An aspartate sits on a helix of our target, with acidic and basic neighbours on one side and a stretch of alanines and other hydrophobic residues on the other. The protein is a DC-UbP/UBTD2 N-terminal domain-containing protein from green plants, and our binder is an antibody Fv. Every structure and outcome here is computed, with no experiment behind it.

The target: MGCAGSTPAKGDGNVKKIRKPKPWKHPQPITKSQLVQMREEFWDTAPHYGGRKEIWDALRAASEADLTLAQAIVDSAGVIVQNADLTICYDERGAKYELPKYVLSEPTNIIRDS

The starting antibody: VH: DVQLQESGPGLVKPSQSLSLTCSVTGYSITGDAYFNWIRQFPGNKLEWMGYIFFGVLILYNPSLKNRVSITRDTSKNQFFLKLNSVTAEDTARYYCTRQKGGKAYWGQGTLVTVSA VL: DIVMTQSQKFMSTSVGDRVSITCKASQNIENKLAWYQQKPGQSPKLLIYSASNRFTGVPDRFTGSGSGTDFTLTINNMKSEDLADYFCQQDFSSPTTFGAGTKLELK

Modelled complex:
Amino acid sequence: MGCAGSTPAKGDGNVKKIRKPKPWKHPQPITKSQLVQMREEFWDTAPHYGGRKEIWDALRAASEADLTLAQAIVDSAGVIVQNADLTICYDERGAKYELPKYVLSEPTNIIRDS
Amino acid sequence: DVQLQESGPGLVKPSQSLSLTCSVTGYSITGDAYFNWIRQFPGNKLEWMGYIFFGVLILYNPSLKNRVSITRDTSKNQFFLKLNSVTAEDTARYYCTRQKGGKAYWGQGTLVTVSA
Amino acid sequence: DIVMTQSQKFMSTSVGDRVSITCKASQNIENKLAWYQQKPGQSPKLLIYSASNRFTGVPDRFTGSGSGTDFTLTINNMKSEDLADYFCQQDFSSPTTFGAGTKLELK
Repeated sequence: MGCAGSTPAKGDGNVKKIRKPKPWKHPQPITKSQLVQMREEFWDTAPHYGGRKEIWDALRAASEADLTLAQAIVDSAGVIVQNADLTICYDERGAKYELPKYVLSEPTNIIRDS
Repeated sequence: DVQLQESGPGLVKPSQSLSLTCSVTGYSITGDAYFNWIRQFPGNKLEWMGYIFFGVLILYNPSLKNRVSITRDTSKNQFFLKLNSVTAEDTARYYCTRQKGGKAYWGQGTLVTVSA
Repeated sequence: DIVMTQSQKFMSTSVGDRVSITCKASQNIENKLAWYQQKPGQSPKLLIYSASNRFTGVPDRFTGSGSGTDFTLTINNMKSEDLADYFCQQDFSSPTTFGAGTKLELK
């Protein structure tokens, strides 16, 4: 992190290689079906608060793809990646896209449904 | 340059499934574009049914509930529509389209009649 | 769902006229509005995308205007080949939705 003049974009707006989020725990253990429901609610509601449909769709497609395909989607759509794990991205108009870790990967404390 | 062509049976009996194929030339169906199914009813009403985006993300119109499925065969550059439990109200001209950045290309459409 | 309303189902016009077809969205859709032309027996053909951009091959007598909720397609110097149905479509949010259409007829 640079001086006070550094922006949140701090050179990360030029991140070229994305990665999966590091292992993480959800504040509460959740089941797989709860995770699926949380993801659907996020994707149904987040685009209403701003951003462009095409960028939201690209991020959703990337979250469902393997890493190689996800990289290609992000590059082709012109997503400006701030965090390599895709938790913070921007578009060319400066709109911010925040993705919670639960749409990008499973938490380590997931509860098995049986 | 991009061409889309719908094909499939023109007559389907009620309660059966409607199955259509969209054959695409001039652009890969796994490319950076939306590939849609849209239908037009008698009386000209248009309804979006769903899409494949980037060959990965498949989304459906909620109004069709769980009756619709969209699949693909990348080796043939084709994508497919299946609509289950059809009734006469599903009689329509079915189109496949490619959309990117607001620009759109439409197939010629294929008429599907649902009749006993 | 976003409702797209084309309040006039039919419009009578003459060759050479300036014709304006309107479309109203039930909520702000920014400029995510397309206009289509459809002639009998043909598929819809894109005329205008992003509210005001003419698609390839579309004559410059077709212009689109508006943003937010109120949109207009204007045909200057109407020609007989412009007699068709005209539809608006929003692509701001899923599901994408269409207006019911406006049919241009000769007086």

Numbering runs sequentially along each chain, and antibody residues are marked heavy or light. Our aspartate is target D57, which accepts hydrogen bonds from heavy Y34 and Y51 while heavy F53 and L57 rest against it.

We begin with heavy D32L + light D91Y, and the interface is predicted to be far less stable. Heavy D32 had hydrogen-bonded to target S76, and light D91 had formed a salt bridge with target K53. Both carboxylates are gone, and no reliable pose emerges.

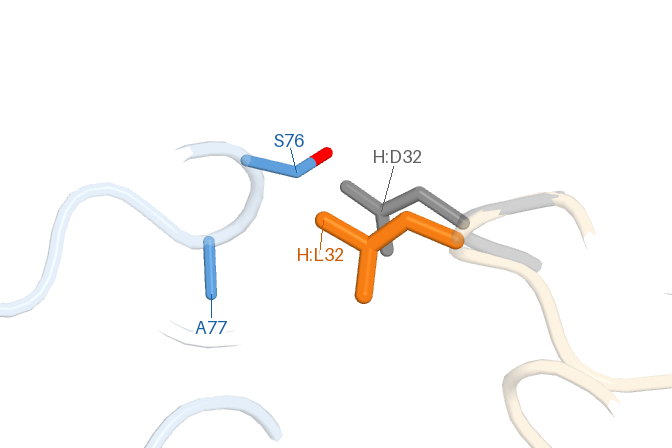
Heavy D32L overlaid on the earlier pose near target S76 and A77, with the old side chain gray, the new one orange and target residues blue. Here and below, any dashes link polar atoms that lie close in one sampled model; the text goes by what most predictions agree on, which may be fewer bonds.

Heavy D32A + heavy Y34F + light S94G appears to disfavor binding strongly in the model. Alanine cannot keep the side-chain bond to target S76, and phenylalanine lacks the hydroxyl that reached target D57. Light S94 only grazed target K53. Without a credible pose, we cannot apportion blame.

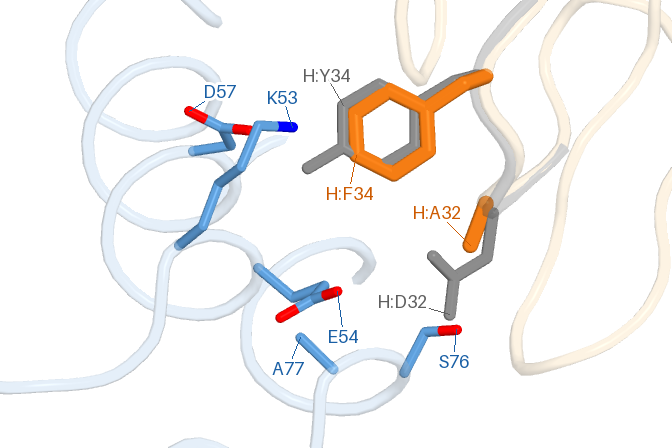
Heavy Y34F and D32A overlaid on the earlier pose, with target K53, E54, D57, S76 and A77.

With heavy L57N + light D91L, the antibody is expected to bind much worse, and its placement is uncertain. A polar amide replaces the leucine lying across target D57, R60 and A61, while the salt bridge to target K53 loses its acid. Either could be costly.

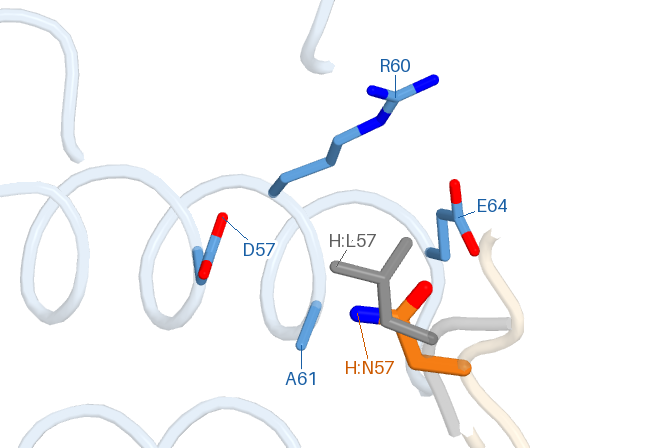
Heavy L57N overlaid on the earlier pose, with target D57, R60, A61 and E64.

After heavy D32G + heavy L59S + light E30N, the modelled interface is less stable. Glycine gives up the hydrogen bond to target S76, serine loses a faint touch on target R60, and light position 30 makes no steady contact either way. New hydrogen bonds elsewhere, to target K53 and E54, apparently do not compensate.

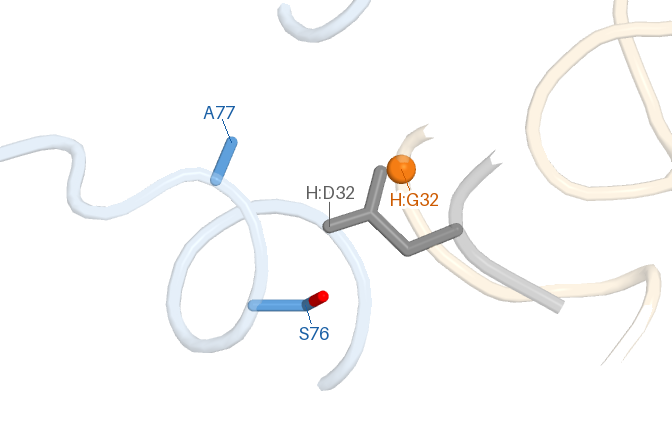
Heavy D32G with target S76 and A77.

Heavy Y34R + Y51R + L57I is predicted to disfavor binding sharply, leaving no dependable pose. Arginines might seem natural partners for target D57, but they replace two hydrogen-bonding rings and bring positive charge near target K53 and R60. Isoleucine also reshapes the neighbouring hydrophobic contact.

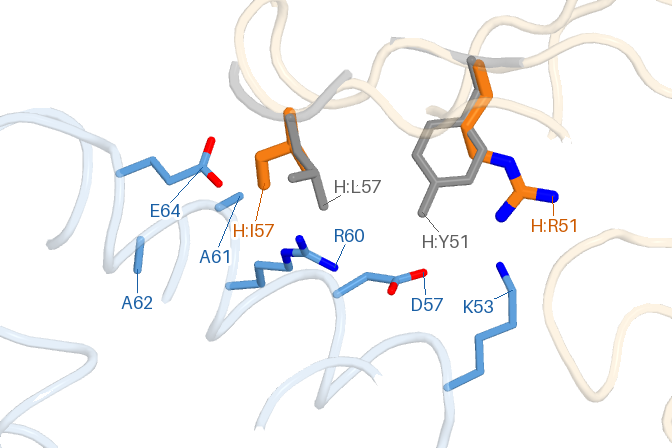
Heavy L57I and Y51R overlaid on the earlier pose, with target K53, D57, R60, A61 and E64.

With heavy Y34Q + light F92S, predicted binding is much worse. Glutamine only brushes target D57, where tyrosine both packed and hydrogen-bonded, so polarity alone seems insufficient. Light position 92 grazes target K53 before and after, and a new salt bridge from light K32 to target E54 brings no rescue.

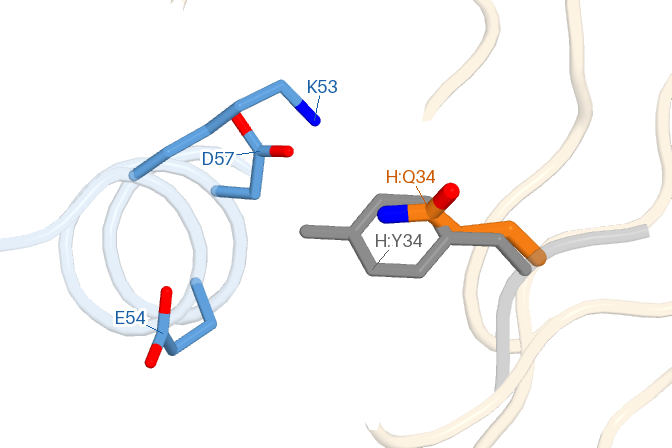
Heavy Y34Q with target K53, E54 and D57.

After heavy D32G + heavy Y51W + light N31D, the computed interface is more stable, and this becomes the current lead. Tryptophan trades a hydrogen bond to target D57 for packing by a broader ring. Heavy G32 lets go of target S76, and light D31 makes no steady contact. Heavy Y34 and F54 gain packing on target E54 and A58, respectively. Since D32G also appeared in a losing variant, tryptophan is a tempting explanation, but it is not isolated.

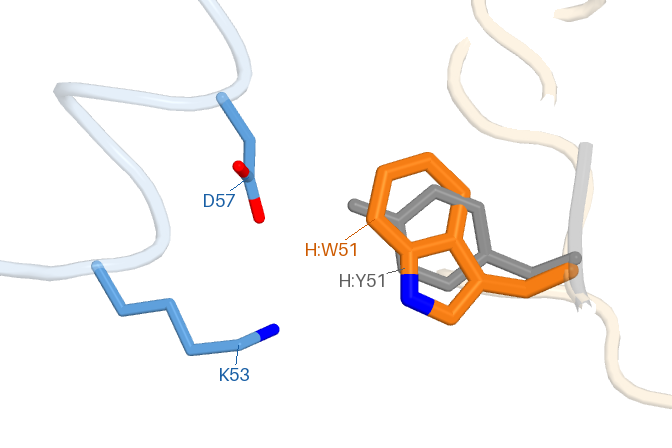
Heavy Y51W with target K53 and D57.

Heavy Y34F + F54I + K100A appears, computationally, to disfavor binding heavily. Again the hydroxyl serving target D57 disappears, along with a ring covering target A58, I73 and S76 and a lysine skimming target E54. No trustworthy pose remains to separate these effects.

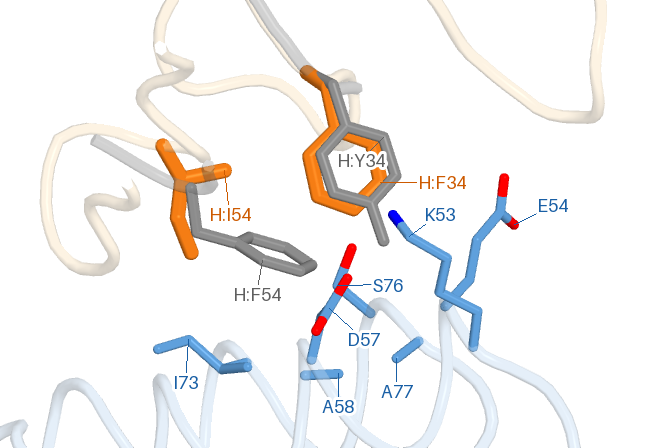
Heavy F54I and Y34F overlaid on the earlier pose, with target E54, D57, A58, I73 and S76.

With heavy F54G + G101R, the antibody is predicted to bind better, and we carry both forward. Arginine keeps glycine's backbone hydrogen bond to target E54, adds a salt bridge to target E92 and bonds to the backbone of target A77, despite the like charge of target R52 nearby. Heavy position 54 surrenders most of its packing, but heavy T30 now meets target L69 and the heavy G32 backbone bonds to target S76. Perhaps removing the ring lets the loops settle differently.

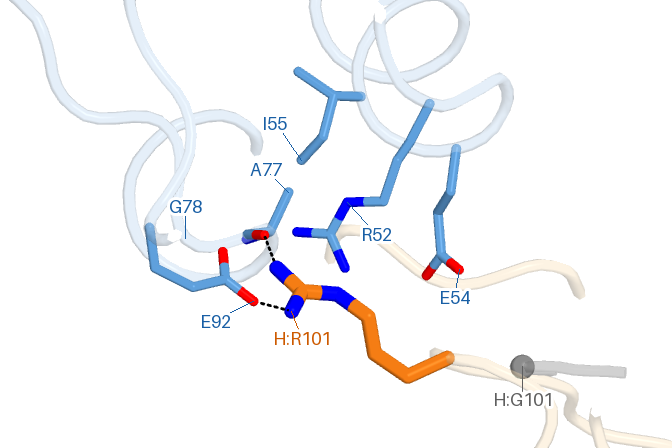
Heavy G101R with target R52, E54, A77 and E92.

After heavy G32L + W51Y + R101G, the predicted interface is far less stable. Leucine packs on target S76 and A77 but loses the backbone bond, tyrosine scarcely reaches target D57, and glycine retains only the backbone bond to target E54. The extra hydrophobic contact seems a poor exchange for those polar links.

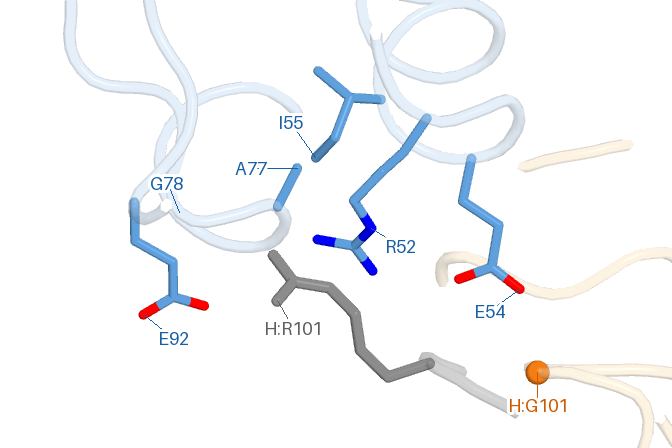
Heavy R101G with target R52, E54, A77 and E92.

Heavy G31S + F53H is expected to disfavor binding strongly, and yields no convincing pose. Heavy G31 only grazed target S76, whereas F53 covered target E54, D57, A58 and A61. A smaller, more polar ring probably suits those alanines poorly, though serine may contribute.

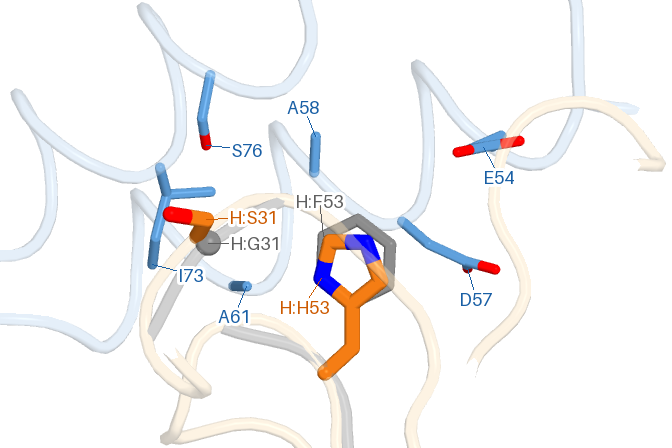
Heavy F53H and G31S overlaid on the earlier pose, with target E54, D57, A58, A61 and S76.

With heavy Y27W + Q99E + G102D, predicted binding improves, making this the current lead. The larger tryptophan packs on target S76, which tyrosine hardly reached. Heavy E99 has no steady contact and D102 just brushes target E54, so contacts say little about these acids. Heavy R101 gains a salt bridge to target E54, while heavy F53 stops packing there and heavy Y34 loses a bond to target K53.

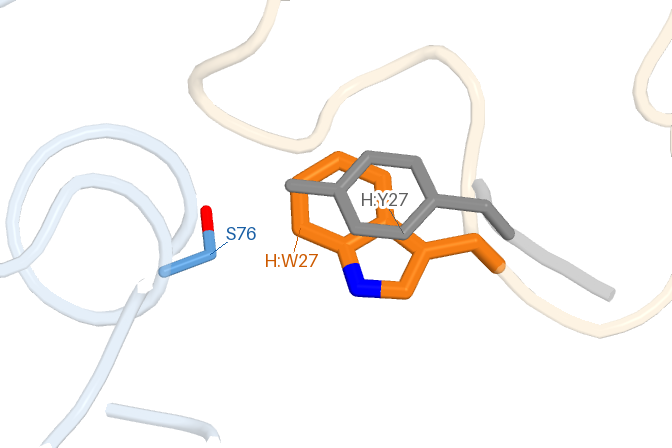
Heavy Y27W with target S76.

After heavy G32D + G54F + R101G, the modelled interface is much less stable. Phenylalanine restores packing on target A58, I73 and S76, but both arginine salt bridges vanish, as does the backbone bond from heavy position 32 to target S76. Heavy W27, T30 and K100 lose contacts too, suggesting that these loop positions work together.

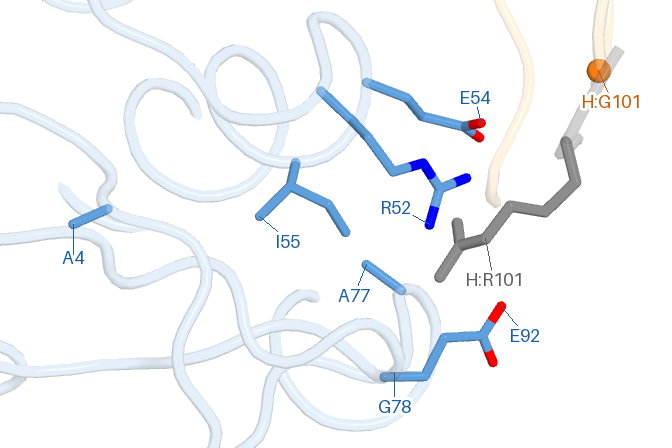
Heavy R101G with target R52, E54, A77 and E92.

Heavy G32L + L57K is predicted to disfavor binding severely, with no reliable placement. Leucine replaces the glycine bonded to target S76, and lysine puts a charge where leucine lay against target D57, R60 and A61. Crowding at the first site and repulsion from that arginine at the second are both plausible.

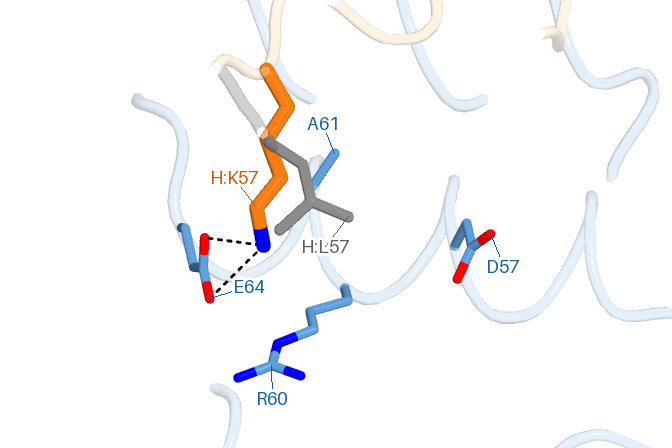
Heavy L57K overlaid on the earlier pose, with target D57, R60, A61 and E64.

With heavy Y34R + F53L, expected binding is far worse, and the pose is unresolved. Two rings that packed on target D57 go at once, one of them also its hydrogen-bond donor. Flexible arginine and smaller leucine presumably cannot reproduce that surface.

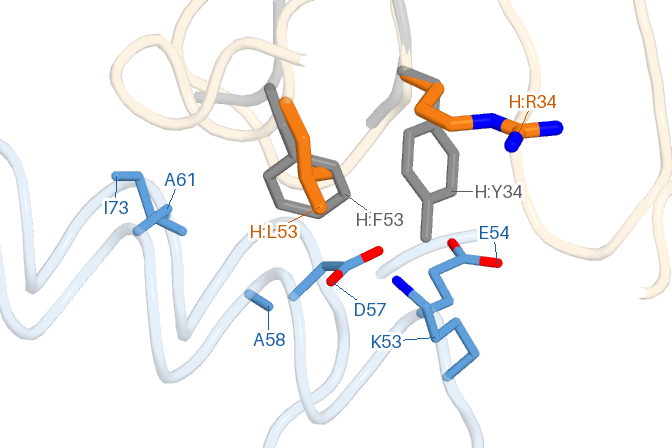
Heavy F53L and Y34R overlaid on the earlier pose, with target K53, E54, D57 and A58.

After heavy F53M + K100N + R101N, the computed interface is far less stable, without a credible pose. Methionine replaces the ring on target D57 and A58. Short, neutral asparagines cannot form salt bridges to target E54 and E92, and may fall short of the backbone at target S76 and A77.

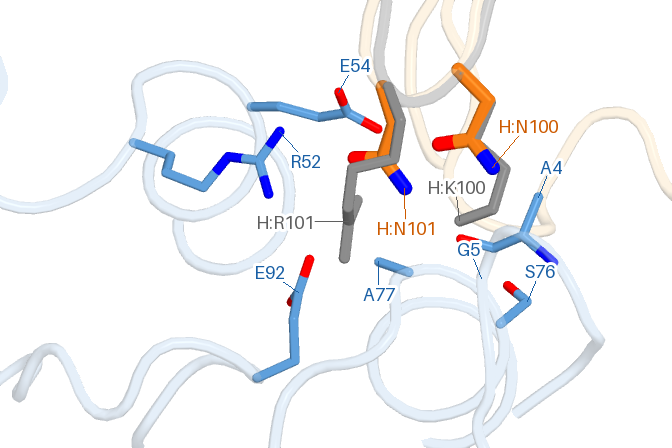
Heavy R101N and K100N overlaid on the earlier pose, with target E54, S76, A77 and E92.

Our best design therefore carries heavy Y27W + D32G + Y51W + F54G + Q99E + G101R + G102D and light N31D. Its interface is confidently modelled, and its predicted binding is far better than at the start.

Here is its sequence: VH: DVQLQESGPGLVKPSQSLSLTCSVTGWSITGGAYFNWIRQFPGNKLEWMGWIFGGVLILYNPSLKNRVSITRDTSKNQFFLKLNSVTAEDTARYYCTREKRDKAYWGQGTLVTVSA VL: DIVMTQSQKFMSTSVGDRVSITCKASQNIEDKLAWYQQKPGQSPKLLIYSASNRFTGVPDRFTGSGSGTDFTLTINNMKSEDLADYFCQQDFSSPTTFGAGTKLELK

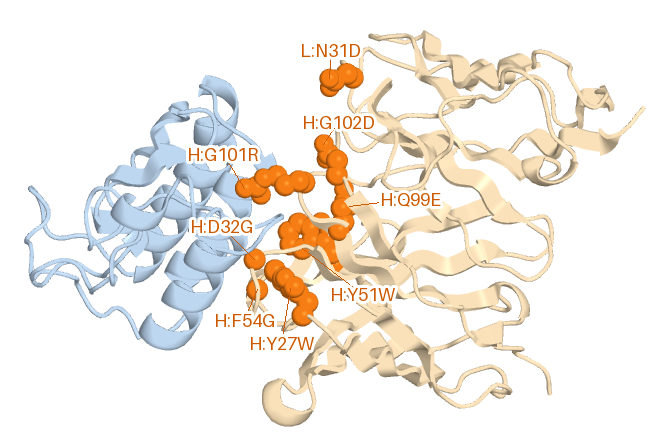
The final complex, with the target pale blue, the antibody pale orange and side chains that differ from the start as orange spheres.

So what does this target want? The predictions favor rings around target D57: tyrosine at heavy 34 to pack and hydrogen-bond, tryptophan at heavy 51 and phenylalanine at heavy 53. They favor hydrophobic heavy V56 and L57 along target A61 and L69, and a long, positive arginine at heavy 101 reaching target E54 and E92. Around target S76, they favor tryptophan at heavy 27, glycine at heavy 32 and lysine at heavy 100, with glycine at heavy 54 leaving room nearby.

They discourage replacing heavy Y34 or F53, putting leucine at heavy 32 or a polar residue at heavy 57, shortening heavy R101, and removing the acid at light 91. Because every variant combines mutations, each of these preferences remains an inference.